A tryptophan in a proline-rich loop marks the binding site on this target, a bacterial polyketide cyclase, whose sequence here may represent a single domain. The binder was a helical minibinder of 80 residues. All structures were predicted, and every binding outcome was computed from them rather than measured.

Target sequence: MNVAFDLRIERVVPISADELYAGYVDTELLKQWFTPVPWRTTEAEVDAVPGGIFRTVMCGPDGERNEGTGCVLDARPGRRFAWTNLMGPNFEPLPLGEGEFGFTVTIDFEPVGEGSRYSAVVRHVDEAGMRTHDEMGFHDGWGAALDQLVELMTRRRG

Starting binder: MIIDLRNKTEEELRREKSELASEMSKRSLTSIEFFYLFYFEFALEEFIKYRNKDKKKKKKLQKKLQKLAKKMGVDVKLDR

Predicted structure:
Amino acid sequence: MNVAFDLRIERVVPISADELYAGYVDTELLKQWFTPVPWRTTEAEVDAVPGGIFRTVMCGPDGERNEGTGCVLDARPGRRFAWTNLMGPNFEPLPLGEGEFGFTVTIDFEPVGEGSRYSAVVRHVDEAGMRTHDEMGFHDGWGAALDQLVELMTRRRG
Amino acid sequence: MIIDLRNKTEEELRREKSELASEMSKRSLTSIEFFYLFYFEFALEEFIKYRNKDKKKKKKLQKKLQKLAKKMGVDVKLDR
């Protein structure tokens, strides 16, 4: 197994597992937190079933734009959300383009007290992709996005 | 292209980042290029925030900015 090519983030957060899950599958919510400000997720399309689309468009303030289209691998309300960029909708295999690295992501949500344990594992096709992702700032970026999700859901309560 | 972190205001640093980003975005960016720009700006905003507050974090961020810039073909000049 390629466990050496995994990057992980785990945190206990003060929002429920259902709120964490909703943040991924409700596109109006997803657009509000998925990209650390001042960059934005401007478009999102999520069909939360195995084989469904997972598509986002991210934009920066100076004309930067990136569209990612992938495939949902697992979607269990309040428990798990997983996707990949290695496939398109209906599990259609996608070749990796130059300037991309391939991965799967599994996010598990586990109730803990009034909040949840958020556990994300990003499995990469090879060491080069994993090192590129880590070197870019995986922990800082995913951490910042998770902070935005927590803030969004906390703000919605009150 | 050279980005100089020394003795620059936050407005000057942000302007240099915007110029780099605009130049690179004149052509379609690969996903990797897009995310290097994203993480460079992310680290730059953290550097601006902490450079006068936390010497250890300032040093780490300078090194991170230099590494990210190198991946984009950009030189970064640092404090000693």

The binder's second helix lay across the site, with F34, F38 and E41 against that tryptophan, W39, and I32, F35, Y36 and Y39 against the target's M136. Its first helix met the target's D62, and its third reached E135, M136 and D140. Each variant was built on, and compared with, the best binder so far, called the working design. Edited positions always belong to the binder.

## Variant 1

As far as predicted binding goes, L to F at position 68 was highly detrimental. Both side chains packed from the third helix onto the target's M136, but binder contacts with G99, T132 and E135 disappeared. The bulkier ring may have disturbed the seating of neighbouring residues.

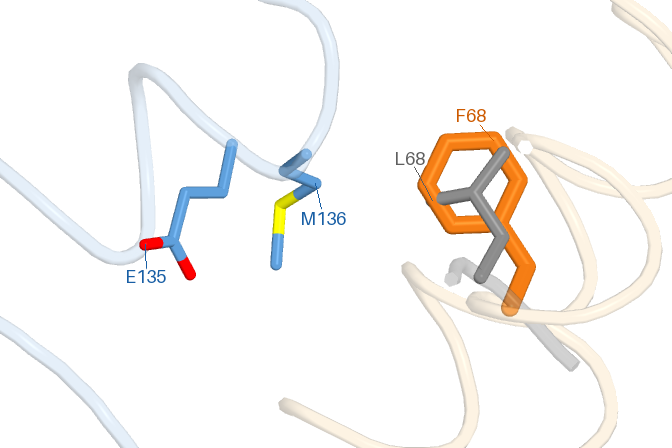
L to F at position 68 near target E135 and M136, with the old side chain gray, the new one orange and target residues blue. Only one of the repeated predictions is pictured each time, with dashes for its possible hydrogen bonds; the text follows the consensus of the predictions, so the two can differ.

## Variant 2

With S to Q at position 31, predicted binding improved. Serine, early in the second helix, had hydrogen-bonded to the target's N66 and E100. Glutamine still packed on E100, but bonded to the backbone of F101 and formed a backbone-to-backbone hydrogen bond with G99. A longer polar side chain may suit this loop. The edit entered the working design.

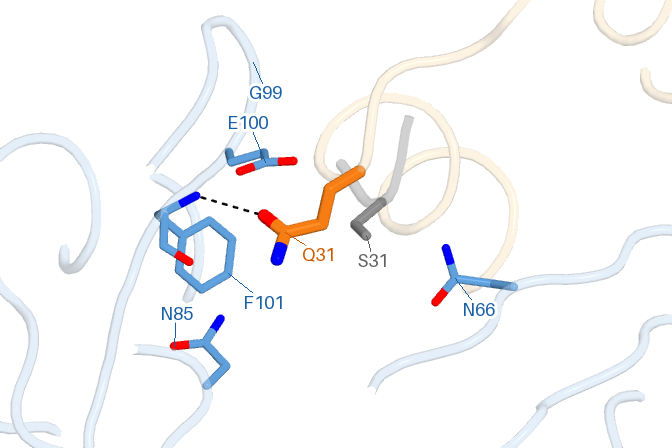
S to Q at position 31, with target N66, G99, E100 and F101.

## Variant 3

For modelled binding, the combination of E to Q at position 41, K to T at 64 and L to P at 68 was very damaging. The original residues had engaged the target's W39, D140 and M136, respectively, whereas the variant could not be placed with confidence. Proline disrupts helices and is a plausible cause, though it was not tested alone.

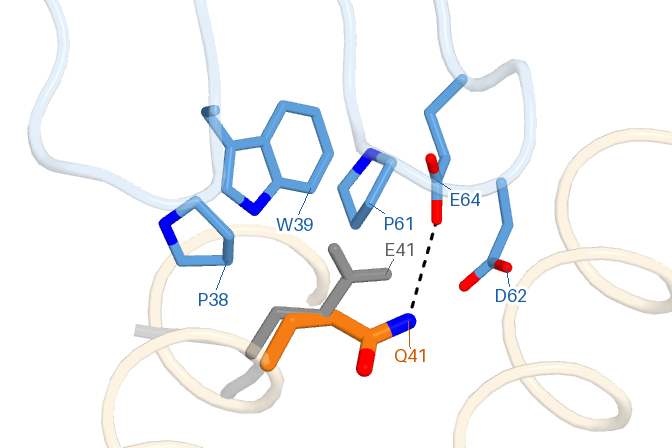
E to Q at position 41, with target P38, W39, D62 and E64.

## Variant 4

The binder was altered by Q to F at position 31, and its predicted grip loosened. The ring packed on the target's E100 and F101, but the hydrogen bonds to G99 and F101 were gone. Packing apparently did not replace a polar side chain.

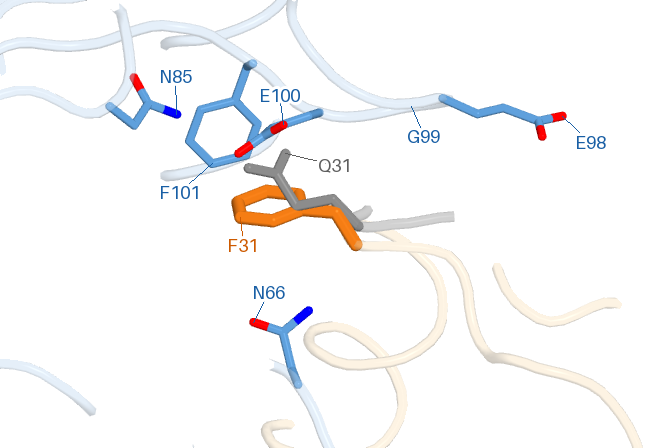
Q to F at position 31, with target G99, E100 and F101.

## Variant 5

Together, Q to H at position 31, F to N at 34 and Y to F at 39 moved predicted binding in neither direction. Histidine traded the bonds to the target's G99 and F101 for bonds to N66 and the E67 backbone. Asparagine kept N66 but lost W39 and R65, while the new phenylalanine still packed on M136 and G137. Gains and losses may have cancelled, and the edits were not kept.

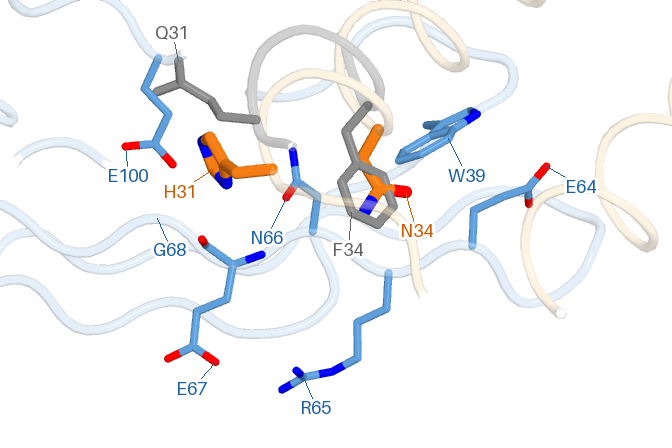
Q to H at position 31 and F to N at 34, with target W39, N66, E67 and E100.

## Variant 6

Put simply, I to F at position 32 made the modelled binder stick less tightly. Isoleucine had bridged the target's G99–F101 loop and the helical residues T132 and M136. Phenylalanine kept all but M136, suggesting that the branched side chain fitted this junction better.

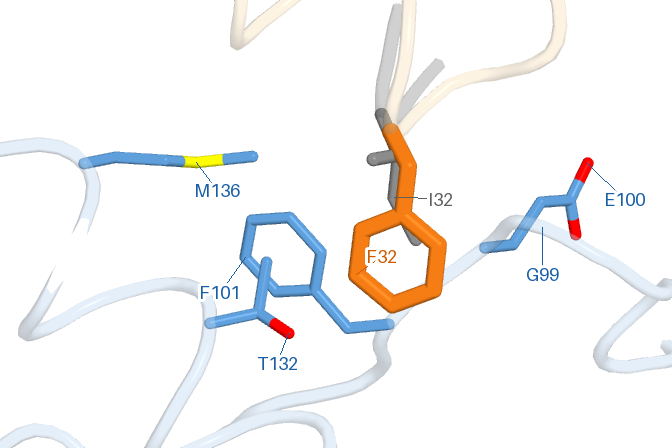
I to F at position 32, with target G99, F101, T132 and M136.

## Variant 7

In terms of predicted binding, A to L at position 21, I to V at 32 and Y to L at 36 were jointly very harmful. Leucine at 21 added packing on the target's E64, but valine lost E100 and M136, and leucine at 36 lost T132. Shrinking two side chains on one patch may have left it underfilled, although no edit was isolated.

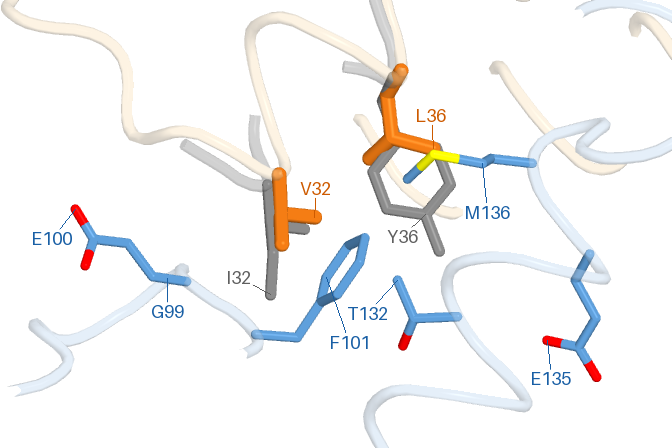
I to V at position 32 and Y to L at 36, with target E100, T132 and M136.

## Variant 8

The computed verdict on K to V at position 64 was weaker binding. Lysine had formed a salt bridge with the target's D140, whereas valine only grazed M136. The short, nonpolar side chain probably could not reach polar partners from the third helix.

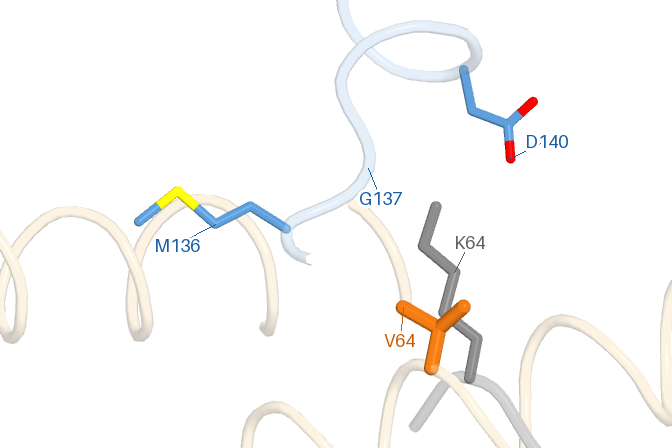
K to V at position 64, with target M136, G137 and D140.

## Variant 9

For predicted binding, E to L at position 41 was neutral. Glutamate had hydrogen-bonded to and packed on the target's W39, while lying near the like-charged D62 and E64. Leucine packed on P36 instead, and the binder shifted, its first helix leaving D62 for V37, P38 and P61. Relief of repulsion may have offset the lost bonds. The edit was not kept.

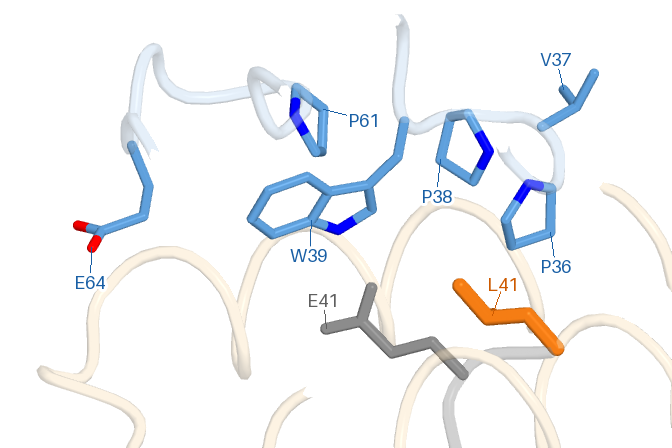
E to L at position 41, with target P36, W39 and E64.

## Variant 10

Changing F to W at position 34 tightened the modelled grip. The indole kept the target's W39 and N66 and exchanged R65 for E64. The binder's K17 also gained a salt bridge with E64, and its F35 packed on F101, so the benefit may have been partly indirect. The edit was carried forward.

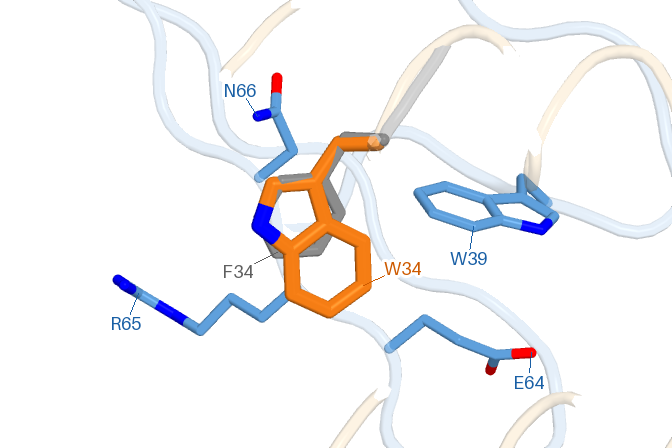
F to W at position 34, with target W39, E64, R65 and N66.

## Variant 11

With E to I at position 45, predicted binding went down. Both residues packed on the target's P38, although the binder's E41 stopped packing on W39 and its F35 left F101. The local contact does not explain the decline.

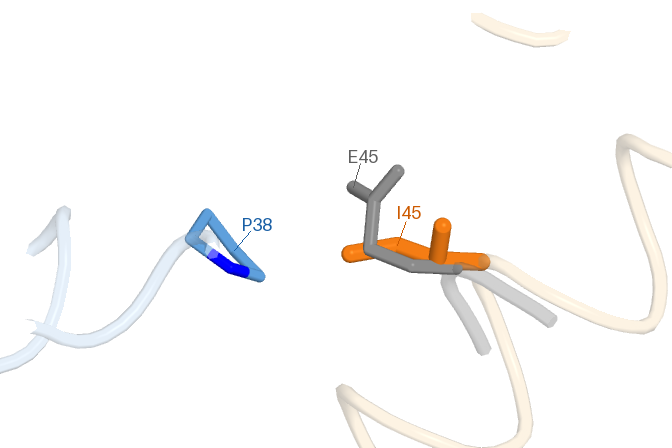
E to I at position 45, with target P38.

## Variant 12

Put plainly, E to W at position 41 was predicted to make the binder hold less tightly. Tryptophan packed on the target's P38 and W39 but lost the hydrogen bond to W39, and the binder's F38, F42 and E45 each lost a contact. Since leucine had been tolerated, bulk seems a likelier cause than the missing charge.

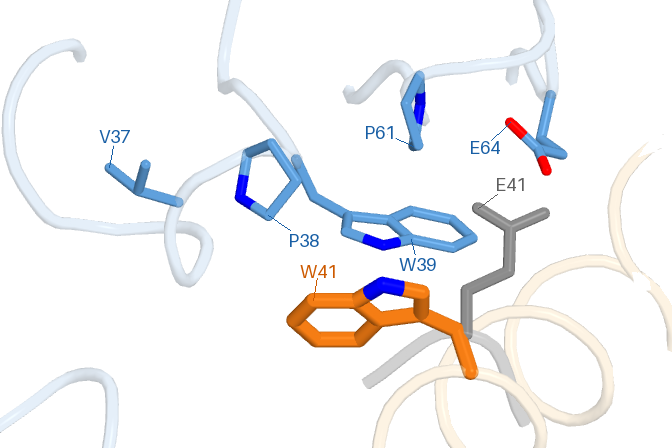
E to W at position 41, with target P38, W39 and E64.

## Variant 13

As far as modelled binding goes, W to L at position 34 made little difference. Leucine kept only the target's N66, while the binder's L37 picked up E64. Ring size alone therefore cannot explain tryptophan's earlier advantage over phenylalanine. Tryptophan stayed in the working design.

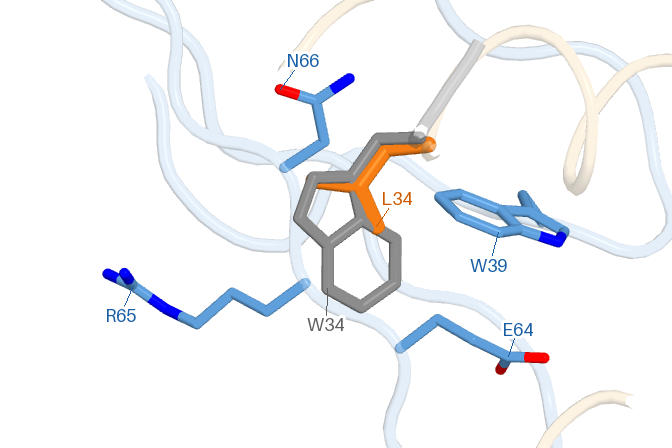
W to L at position 34, with target W39, E64 and N66.

## Variant 14

Predicted binding worsened with F to Y at position 35, L to Q at 37 and K to D at 64. Tyrosine kept the target's M136 but lost F101, and glutamine gave up W39. Aspartate placed a negative charge near D140, though the binder's K60 gained a salt bridge there. Any of the three could have contributed.

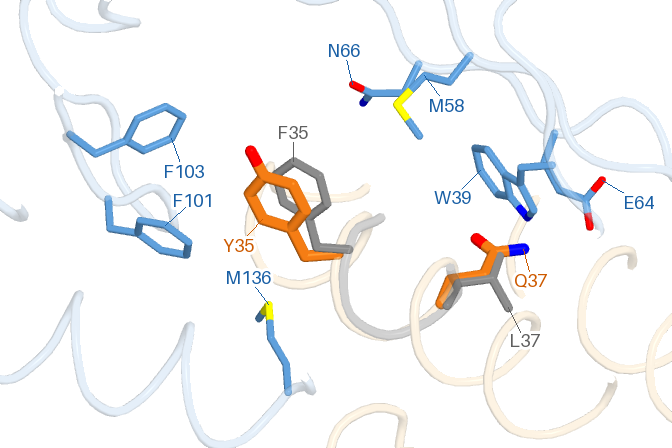
F to Y at position 35 and L to Q at 37, with target W39, F101 and M136.

## Variant 15

For computed binding, K to R at position 17, K to F at 67 and L to N at 68 were together beneficial. Arginine kept the salt bridge to the target's D62, lost that to E64 and added packing on P61. Lysine at 67 had had no consistent partner, whereas phenylalanine packed on E135 and M136. Asparagine still packed on M136 and also hydrogen-bonded to its backbone. Fuller engagement of M136 may have helped, but the credit cannot be divided. All three edits were kept.

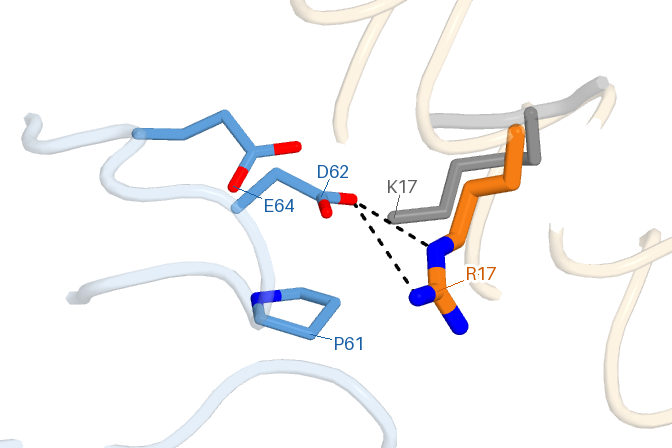
K to R at position 17, with target P61, D62 and E64.

## Variant 16

The edit S to A at position 25 left the predicted grip as it was. Neither residue, in the first helix, touched the target consistently, and serine was retained.

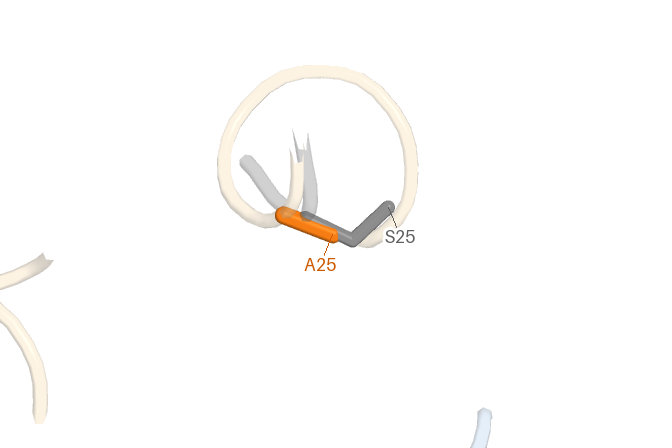
S to A at position 25, with no target residue close enough to be drawn.

## Variant 17

With A to G at position 21, Y to K at 36 and L to D at 37, predicted binding fell sharply. Glycine only brushed the target's D62 and E64, where alanine had packed, and lysine lost T132. Aspartate still met W39 but brought a like charge near E64, and the binder's R17 lost its salt bridge to D62. Thinner packing and repulsion probably both contributed.

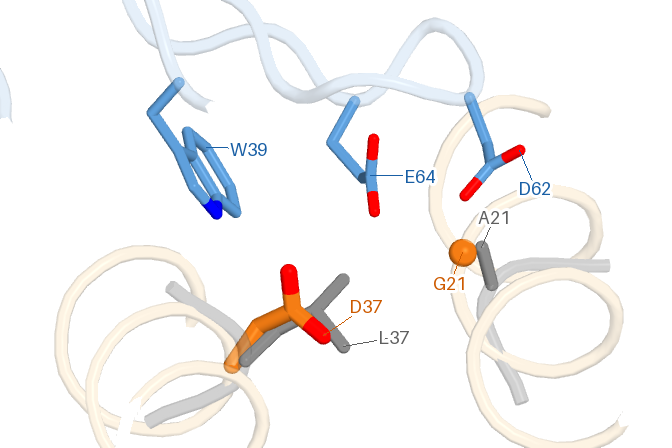
L to D at position 37 and A to G at 21, with target W39, D62 and E64.

## The final design and the target's preferences

The best design overall was variant 15, which carried R17, Q31, W34, F67 and N68. Its interface was modelled with confidence, and it was predicted to bind far better than the starting binder.

Final binder: MIIDLRNKTEEELRRERSELASEMSKRSLTQIEWFYLFYFEFALEEFIKYRNKDKKKKKKLQKKLQFNAKKMGVDVKLDR

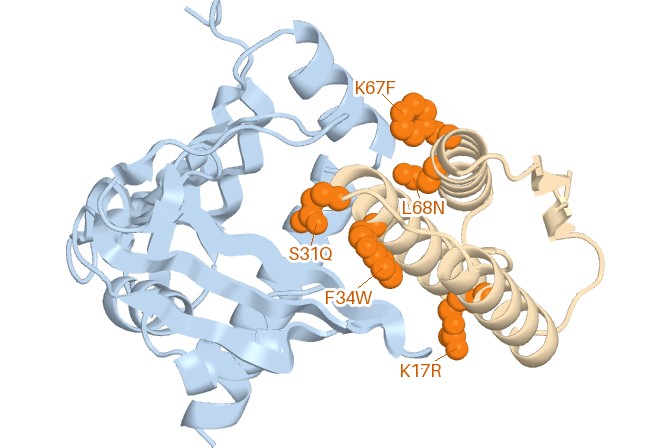
The final complex, with the target pale blue, the binder pale orange and side chains that differ from the start as orange spheres.

The predictions favor a largely hydrophobic second helix spanning the target's W39 and M136. Binder W34, L37 and F38 covered W39, although leucine also served at 34, and F42 reached P36 and A144. Binder F35, Y36 and Y39 lay against M136, and isoleucine at 32 fitted the adjacent loop better than phenylalanine.

Around this core, the models favor glutamine at binder position 31, glutamate at 45, lysine at 64 and a basic residue at 17 facing the target's D62. F67 and N68 were favored as a set with R17. They disfavor large rings at binder positions 31, 32, 41 and 68. On the weaker evidence of combined edits, they also argue against proline in the third helix, smaller side chains at 32 and 36, and new acidic residues facing the target's E64 or D140.